# Mutations in a minibinder against a putative nickel-responsive regulator

The target was a putative nickel-responsive regulator from Pseudomonadota.

Target sequence: MQRITITMDDDLVETLDQLSARRGYHNRSEALRDIVRTALAQEATGDNQQQGFAVLSYVYEHEKRDLASRIVSAQHHHHDLSVATLHVHINHDDCLEIAVLKGQMGEIQHFADDVTSQRGVRHGHLQCLPIDEHTELHHPHHGEHSH

Starting binder sequence: GRYPDRRRVPARIRRRDREEPVEVDIERDGDTLKVTFRWRGRTQEVERPADDAASAALAFAAFVIRQ

In silico complex, binder last:
């Protein structure tokens, strides 16, 4: 067992303490260990080459034309990941975009990072989508099961 | 009676570098949101908890994938 010492901004410590109280952690070390363990488990279970669907959502100011152009360019650079994008005007200045993505999970993650790293993009969130594609149901029987 | 508690949200969908309008209606009934998507003559209705902001994104994704 190793002991480590870290320095954190006061605001981050306060946030950690609020989370700890909400979740019933006994101390900061317990809270930090759980957060780190969860983050590492998510990294270890990712399959970057697995095909799948994902949903990327984010908010940006629509009147900033160069930002909109950079977002479109990011989508074009990662061609064919985007199945469809919904553009929603959530208020006078802001658009919410919801992008449905299909492809290798590693490429999807890279695309999401490219979009959400753009200056002016806020509230970026990527979610893997547990979607059942329609498939014909069949039973491995010798030809006798036909209708 | 009152108007139905429904809001039409201005929305557009982009596919293959083409953009077209999509109708998105959100109807709130207490703790439940009913979201209706209408696109290319097809309709998808889903009900989600009102405090789940991610549910609209998931409902839209399911609607698009089923096309």
């Amino acid at each position: 067992m190793q002991r480590i010492t870290i320095t954190m901004d006061d605001d981050l410590v306060e946030t950690l303490d609020q989370l700890s109280a909400r979740r019933g952690y006994h101390n900061r070390s317990e809270a930090l260990r759980d957060i780190v363990r969860t983050a590492l488990a998510q990294e270890a279970t990712g399959d970057n080459q697995q095909q799948g669907f994902a949903v990327l959502s984010y908010v940006y100011e629509h009147e900033k034309r160069d930002l909109a152009s950079r977002i479109v360019s990011a989508q074009h650079h990662h061609h064919d990941l985007s199945v469809a994008t919904l553009h929603v005007h959530i208020n006078h200045d802001d658009c919410l975009e919801i992008a449905v993505l299909k492809g290798q999970m590693g490429e999807i993650q890279h695309f999401a990072d490219d979009v959400t790293s753009q200056r002016g993009v806020r509230h970026g969130h990527l979610q893997c989508l547990p979607i059942d594609e329609h498939t014909e149901l069949h039973h491995p029987h010798h030809g006798e099961h036909s209708h | 009676g009152r108007y139905p508690d429904r809001r039409r949200v201005p929305a557009r969908i982009r596919r293959r570098d083409r953009e077209e309008p999509v109708e998105v209606d959100i109807e709130r009934d207490g703790d439940t949101l009913k979201v209706t998507f209408r696109w290319r003559g097809r309709t998808q209705e889903v009900e989600r908890p009102a405090d789940d902001a991610a549910s609209a994104a998931l409902a839209f994704a399911a609607f698009v994938i089923r096309q």

All structures and binding outcomes here came from computational prediction, and none was tested experimentally.

## The binder's helix and pairing strand

Step 1 made R66Q in the binder's helix, where R66 had no stable contact with the target. Set against the starting design, the variant's predicted binding was indistinguishable. Q66 also stayed off the interface, and the starting design remained the running best.

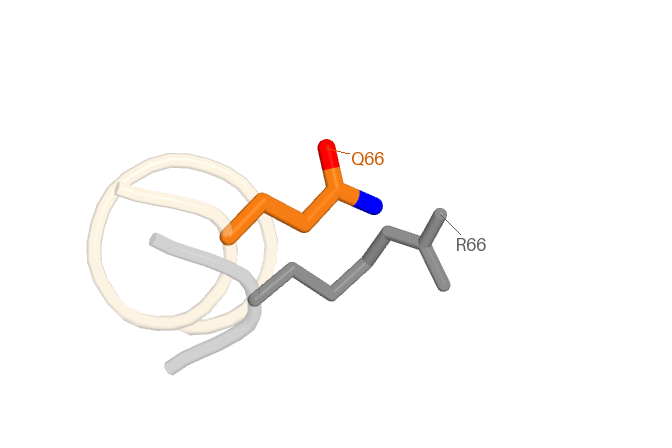
R66Q is shown with no target residue near enough to draw; close-ups colour the old side chain gray, the new one orange and target residues blue. Only one of the repeated predictions is pictured each time, with dashes for its possible hydrogen bonds; the discussion ignores those that don't recur across predictions.

Step 2 combined R14M and A61V. R14, in the binder strand that paired with the target, had a backbone hydrogen bond to target T85, while helix residue A61 grazed target V55, V100 and L129. The variant was expected to bind about as tightly as the running best and was not kept. M14 retained the backbone bond and V61 rested against V100, but the pose shifted and binder F60 left target I98 and V100. Gains and losses may have cancelled.

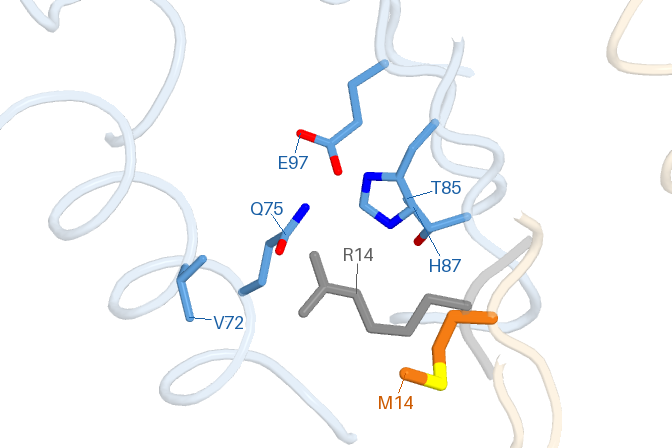
R14M is shown with target T85, H87 and their neighbours.

Step 3 paired R14G, at the residue bonded to target T85, with L58I, at a helix residue lying against target Q127. Predicted engagement faded, and the complex could not be modelled reliably. Glycine can loosen a strand and isoleucine suits helices less well than leucine, so either might have been responsible.

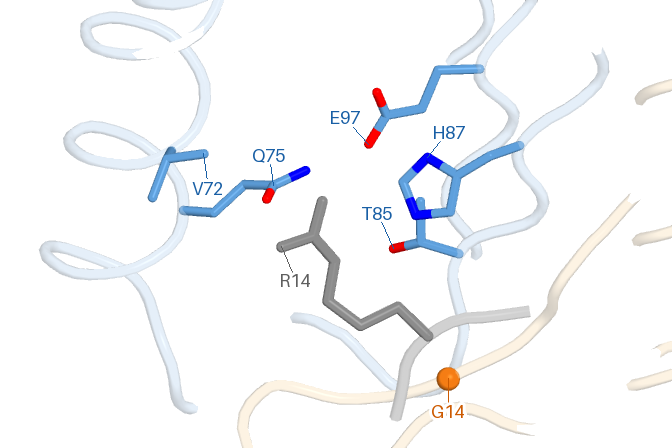
R14G is shown with target T85, H87 and their neighbours.

Step 4 made R14T alone, again replacing the arginine whose backbone bonded to target T85. The predicted affinity exceeded that of the running best, and the mutation was carried forward. T14 kept that bond and added packing and a hydrogen bond with target H87. Binder I13 moved from target A84 to L86, and A61 settled against target V55 and V100. Threonine probably helped because it favors strands and offers a short-reach hydroxyl.

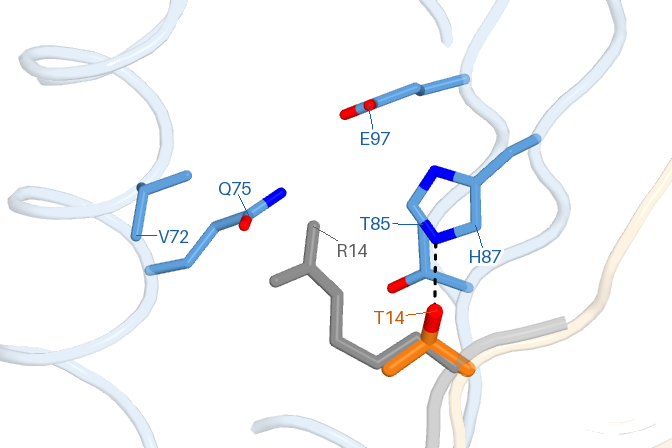
R14T is shown with target T85, H87 and their neighbours.

Step 5 reversed that mutation with T14R and added R48Y. T14 had engaged target T85 and H87, whereas R48, in another strand, had no lasting target contact. Against the running best, modelled binding was inferior. R14 held only the backbone bond to T85, and Y48 stayed clear of the target. Losing the H87 contacts was a plausible cause, consistent with step 4.

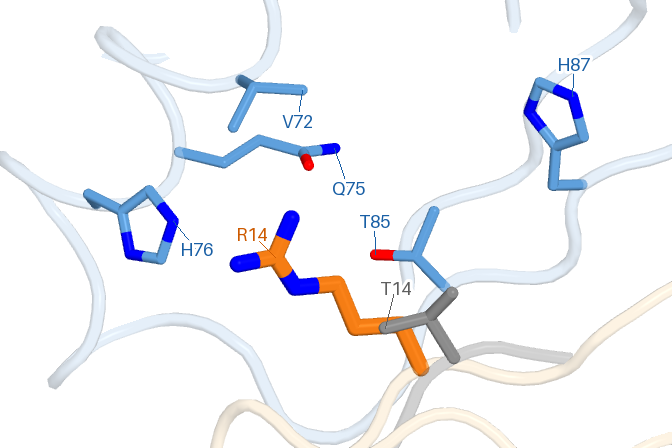
T14R is shown with target H76, T85, H87 and their neighbours.

Step 6 combined R12A and A54I. Strand residue R12 had backbone pairing and packing with target H87 and a hydrogen bond to H89; helix residue A54 brushed target H125. The variant was expected to bind far more weakly, and no dependable pose emerged. Removing the arginine side chain or crowding the helix could each have contributed.

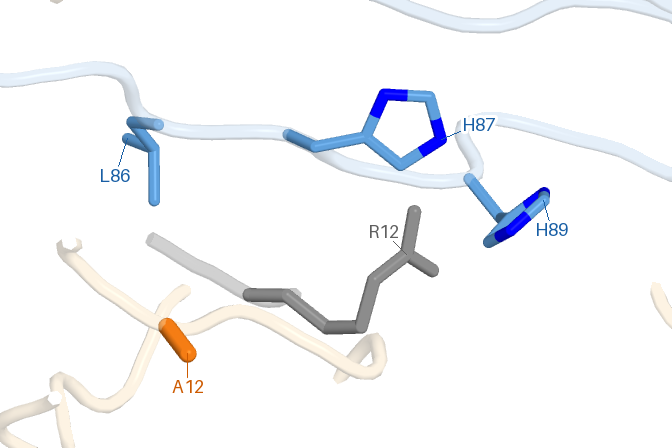
R12A is shown with target L86, H87 and H89.

## The helix against the target's sheet

Step 7 introduced P10S and A57S. Loop residue P10 lay against target H89 and shared a backbone hydrogen bond with it, and helix residue A57 touched target I98. Engagement was predicted to weaken. S10 kept the bond but lost the packing, while S57 still met I98. Proline's ring may have mattered, or a hydroxyl may have suited the nonpolar I98 poorly.

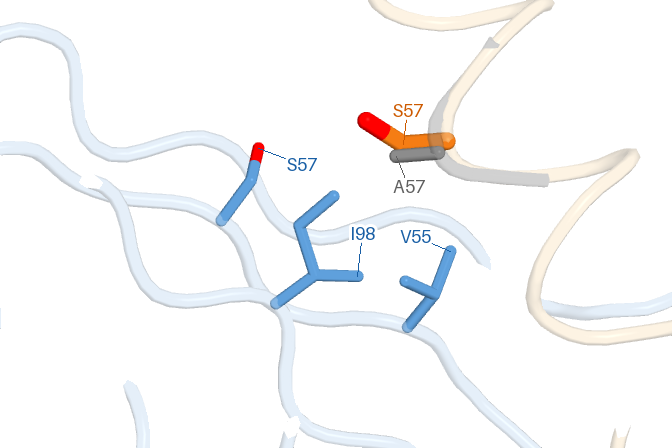
A57S is shown with target V55, S57 and I98.

Step 8 made D17T, at a loop residue with no persistent target contact, and A57V, at the alanine facing target I98. The computed affinity trailed that of the running best. T17 remained uninvolved and V57 kept I98, but binder F60 lost target V100 and I13 lost target L86. The branched valine may have disturbed the helix's seating, although it was not tested alone.

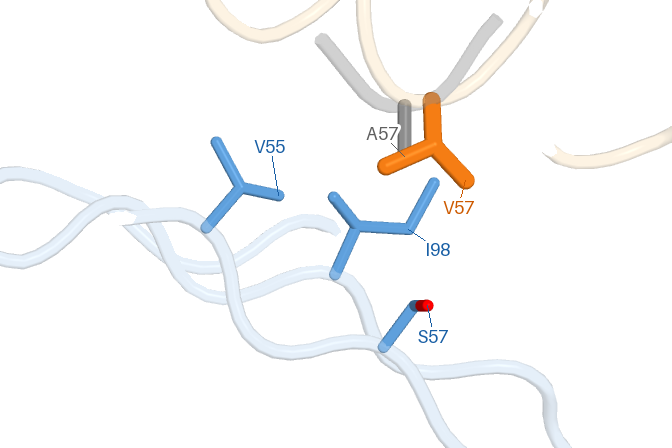
A57V is shown with target V55, S57 and I98.

Step 9 made F60N and A61S in the helix. F60 had covered target L86, I98 and V100, and A61 had met target V55 and V100. Predicted binding was far inferior to that of the running best, with no trustworthy pose. Placing polar groups over this hydrophobic patch probably cost packing and left their hydrogen-bonding needs unmet.

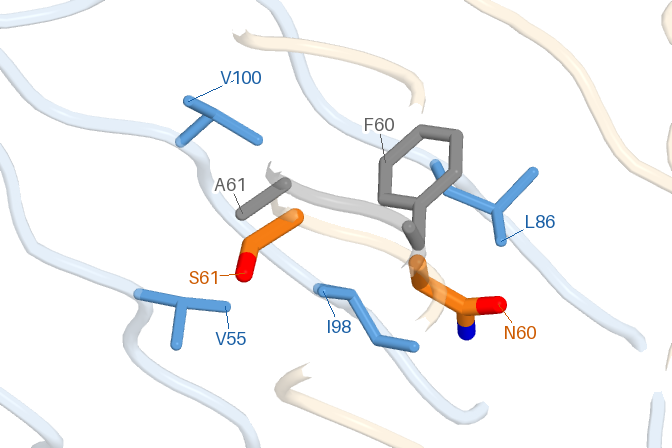
F60N and A61S are overlaid on the earlier pose, with target V55, L86, I98 and V100.

Step 10 combined R15N, at a strand residue resting on target A84, with A54L, at the alanine skimming target H125. The variant was expected to bind more weakly. N15 only grazed target V83, while L54 reached H125 and Q127, and binder L58 lost target L129. The added helix contacts apparently did not offset the losses.

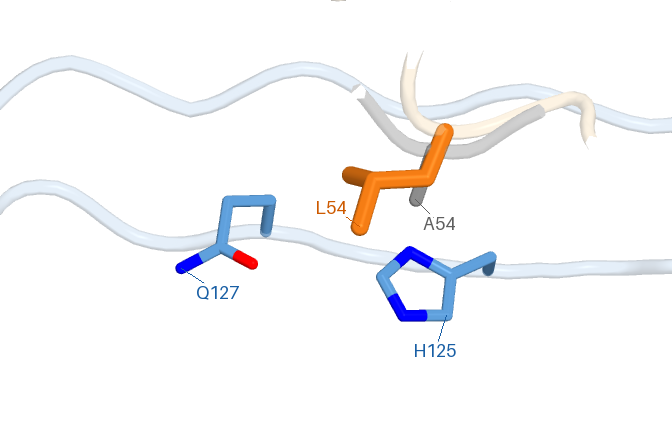
A54L is shown with target H125 and Q127.

Step 11 made A54P and A57V, at the alanines near target H125 and I98, respectively. Modelled engagement declined. P54 had no consistent contact; V57 touched target V55 as well as I98, but binder A61 lost target V100. Both proline and valine are poorer helix formers than alanine, which may have outweighed the new contact.

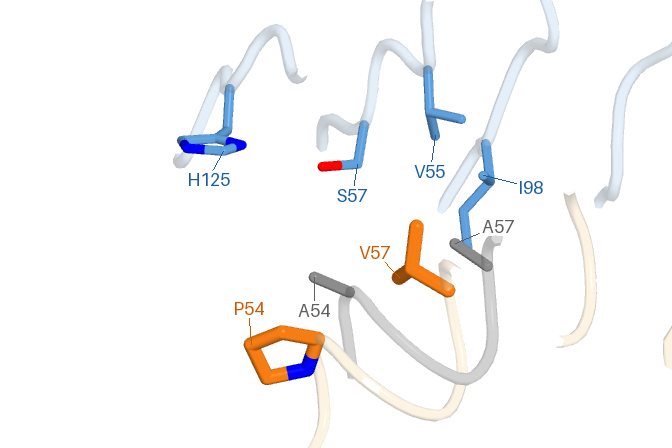
A57V and A54P are shown with target V55, S57, I98 and H125.

Step 12 paired A57L and F60L, whose original side chains both met target I98, with F60 also spanning L86 and V100. The predicted affinity fell below that of the running best, and the pose was uncertain. Both replacements were hydrophobic, which suggested that this patch also required a particular shape.

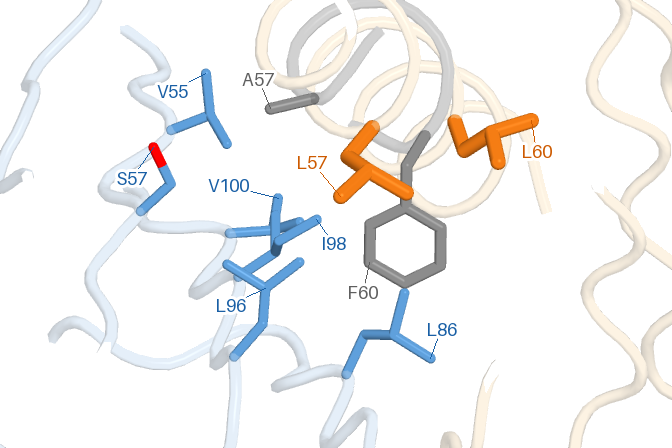
A57L and F60L are overlaid on the earlier pose, with target V55, L86, I98, V100 and their neighbours.

## The two ends of the helix

Step 13 combined A53Y and I65L. Binder A53 had made no stable contact, and I65 lay against target F53 and V100. Set against the running best, predicted binding was far superior, and both mutations were carried forward. Binder Y53 reached target V59, I90, L96 and H123, while L65 kept the isoleucine's partners. Binder F37 gained target L86, and T14 lost its packing with target H87. The tyrosine ring plausibly covered unused, largely nonpolar surface, though leucine's helix preference might also have helped; neither mutation was isolated.

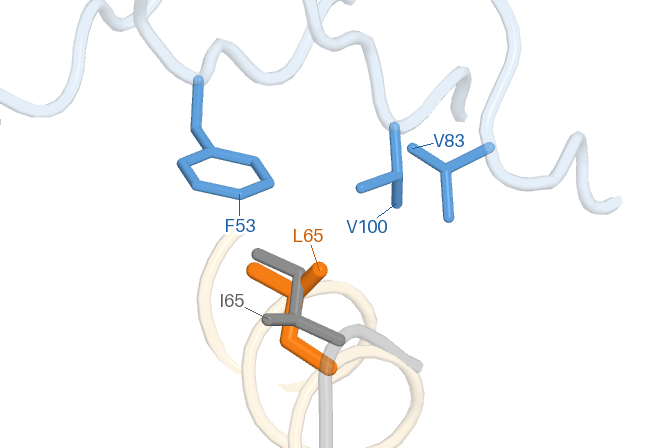
I65L is shown with target F53, V83 and V100.

Step 14 made L65A, shortening the leucine that met target F53 and V100. The variant was expected to bind more weakly than the new running best. A65 held neither contact, suggesting that this position needed a hydrophobic side chain long enough to reach them.

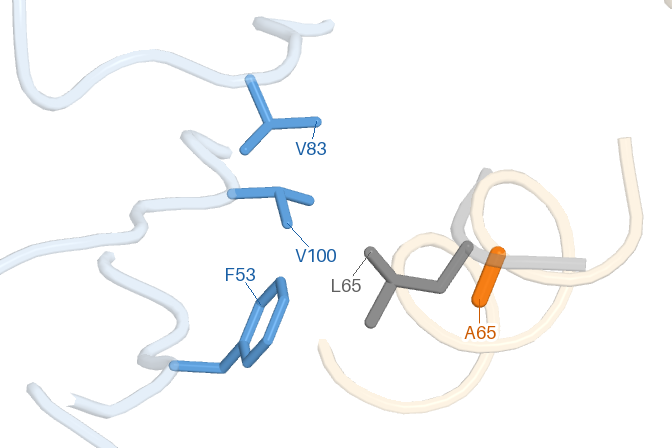
L65A is shown with target F53, V83 and V100.

## The strand edge and the neighbouring helix face

Step 15 made P10Y and R15A, at binder residues that had contacted target H89 and A84, respectively. Predicted engagement faded sharply. Neither new residue held the target, and the backbone bond from binder R12 to target H87 disappeared. Binder Y3 and R7 contacted H89 instead, suggesting that the strand pairing had been disrupted.

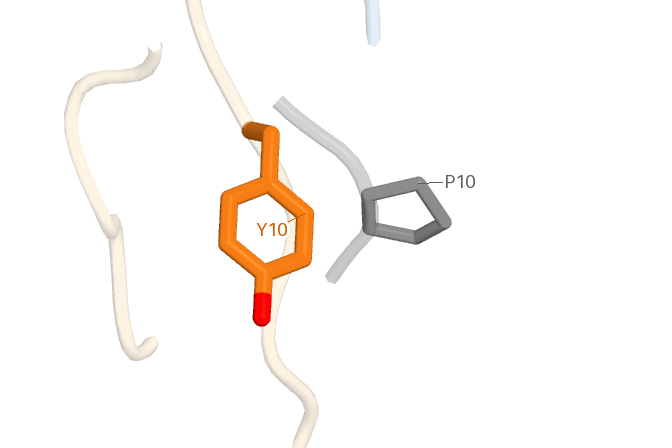
P10Y is shown with the old binder overlaid on the new pose and no target residue near enough to draw.

Step 16 combined R12H and A57Y. R12 had backbone pairing and packing with target H87, and A57 touched target I98. The computed affinity trailed far behind that of the running best. H12 preserved the H87 contacts and Y57 added target L96, but binder Y53 lost target I90 and H123, and A54 lost target H125. The new ring may have crowded that end of the helix, although an effect of R12H could not be excluded.

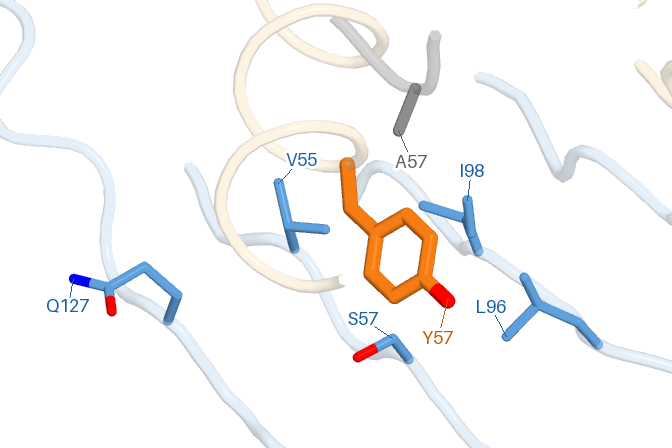
A57Y is shown with target V55, L96, I98 and their neighbours.

Step 17 made R15L alone, replacing the arginine beside target A84. Against the running best, modelled binding was far inferior. L15 still touched A84, and binder R16 gained hydrogen bonds to target D80 and V83. However, T14 lost its bond to target H87, V9 left target V88, and A61 left target V100. The cost seemed to lie in this wider rearrangement, which the local contact did not explain.

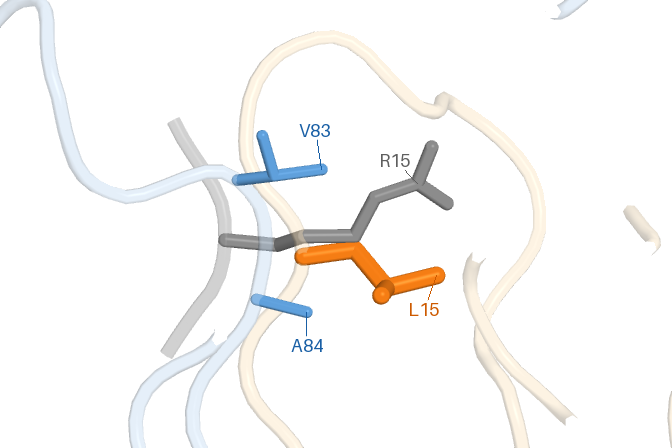
R15L is shown with target V83 and A84.

Step 18 made R12L alone, at the arginine lying along target H87. The variant was expected to bind far more weakly. L12 kept the backbone bond but lost the packing, while binder I13 left target L86 and L58 left target Q127. Arginine's long, polar-tipped side chain probably suited this histidine-bearing edge better than leucine did.

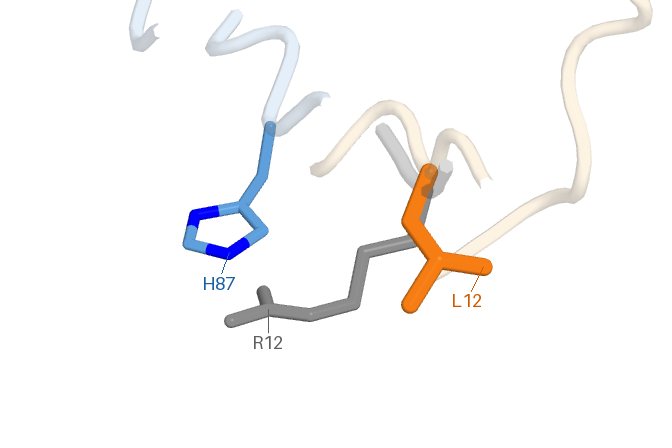
R12L is shown with target H87.

Step 19 combined V9L, at a strand residue touching target V88, with L58R, at the helix residue against target Q127. Predicted engagement intensified, and both mutations were kept. L9 retained V88, while R58 maintained packing with Q127 and added a hydrogen bond to it. Binder A57 gained target V55, and R15 left target A84. Arginine plausibly matched the glutamine's polar amide, but its effect was not separated from that of V9L.

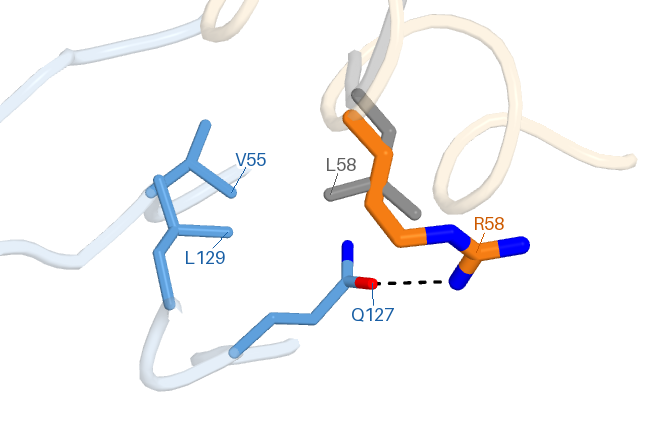
L58R is shown with target V55, Q127 and L129.

## What the predictions favored

The best design overall carried V9L, R14T, A53Y, L58R and I65L. It was predicted to bind far better than the starting design, with a confidently modelled interface.

Final binder sequence: GRYPDRRRLPARITRRDREEPVEVDIERDGDTLKVTFRWRGRTQEVERPADDYASAARAFAAFVLRQ

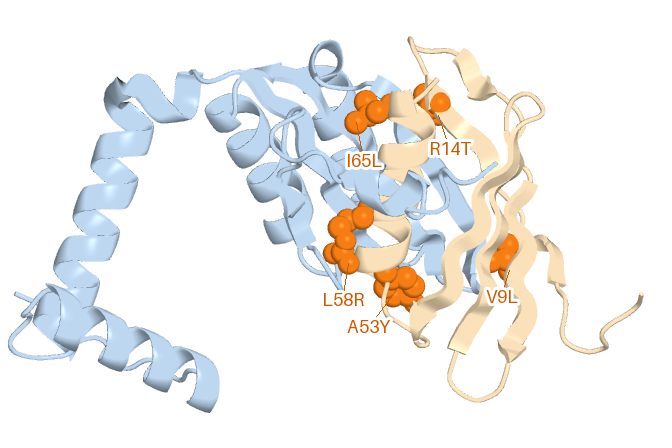
The final complex is shown with the target pale blue, the binder pale orange and the side chains that differ from the start as orange spheres.

The predictions favored a binder strand paired through its backbone with target T85, H87 and H89. Along it, they favored proline at binder position 10, arginine at 12 and a threonine at 14 able to hydrogen-bond to H87, with nonpolar residues at 9 and 13 covering target V88 and L86. Arginine was also preferred at 15, although its contacts did not show why.

On the helix, they favored F60 over target L86, I98 and V100, small residues at 54, 57 and 61, and a leucine-sized side chain at 65 against target F53. The best design also placed a tyrosine at binder position 53, by target V59, I90, L96 and H123, and an arginine at 58, by target Q127; each arrived with a second mutation.

The predictions argued against leucine at 12 or 15 and against shortening residue 65. On the less direct evidence of paired mutations, they also disfavored replacing P10, enlarging A54 or A57, and placing polar side chains over the target's hydrophobic patch.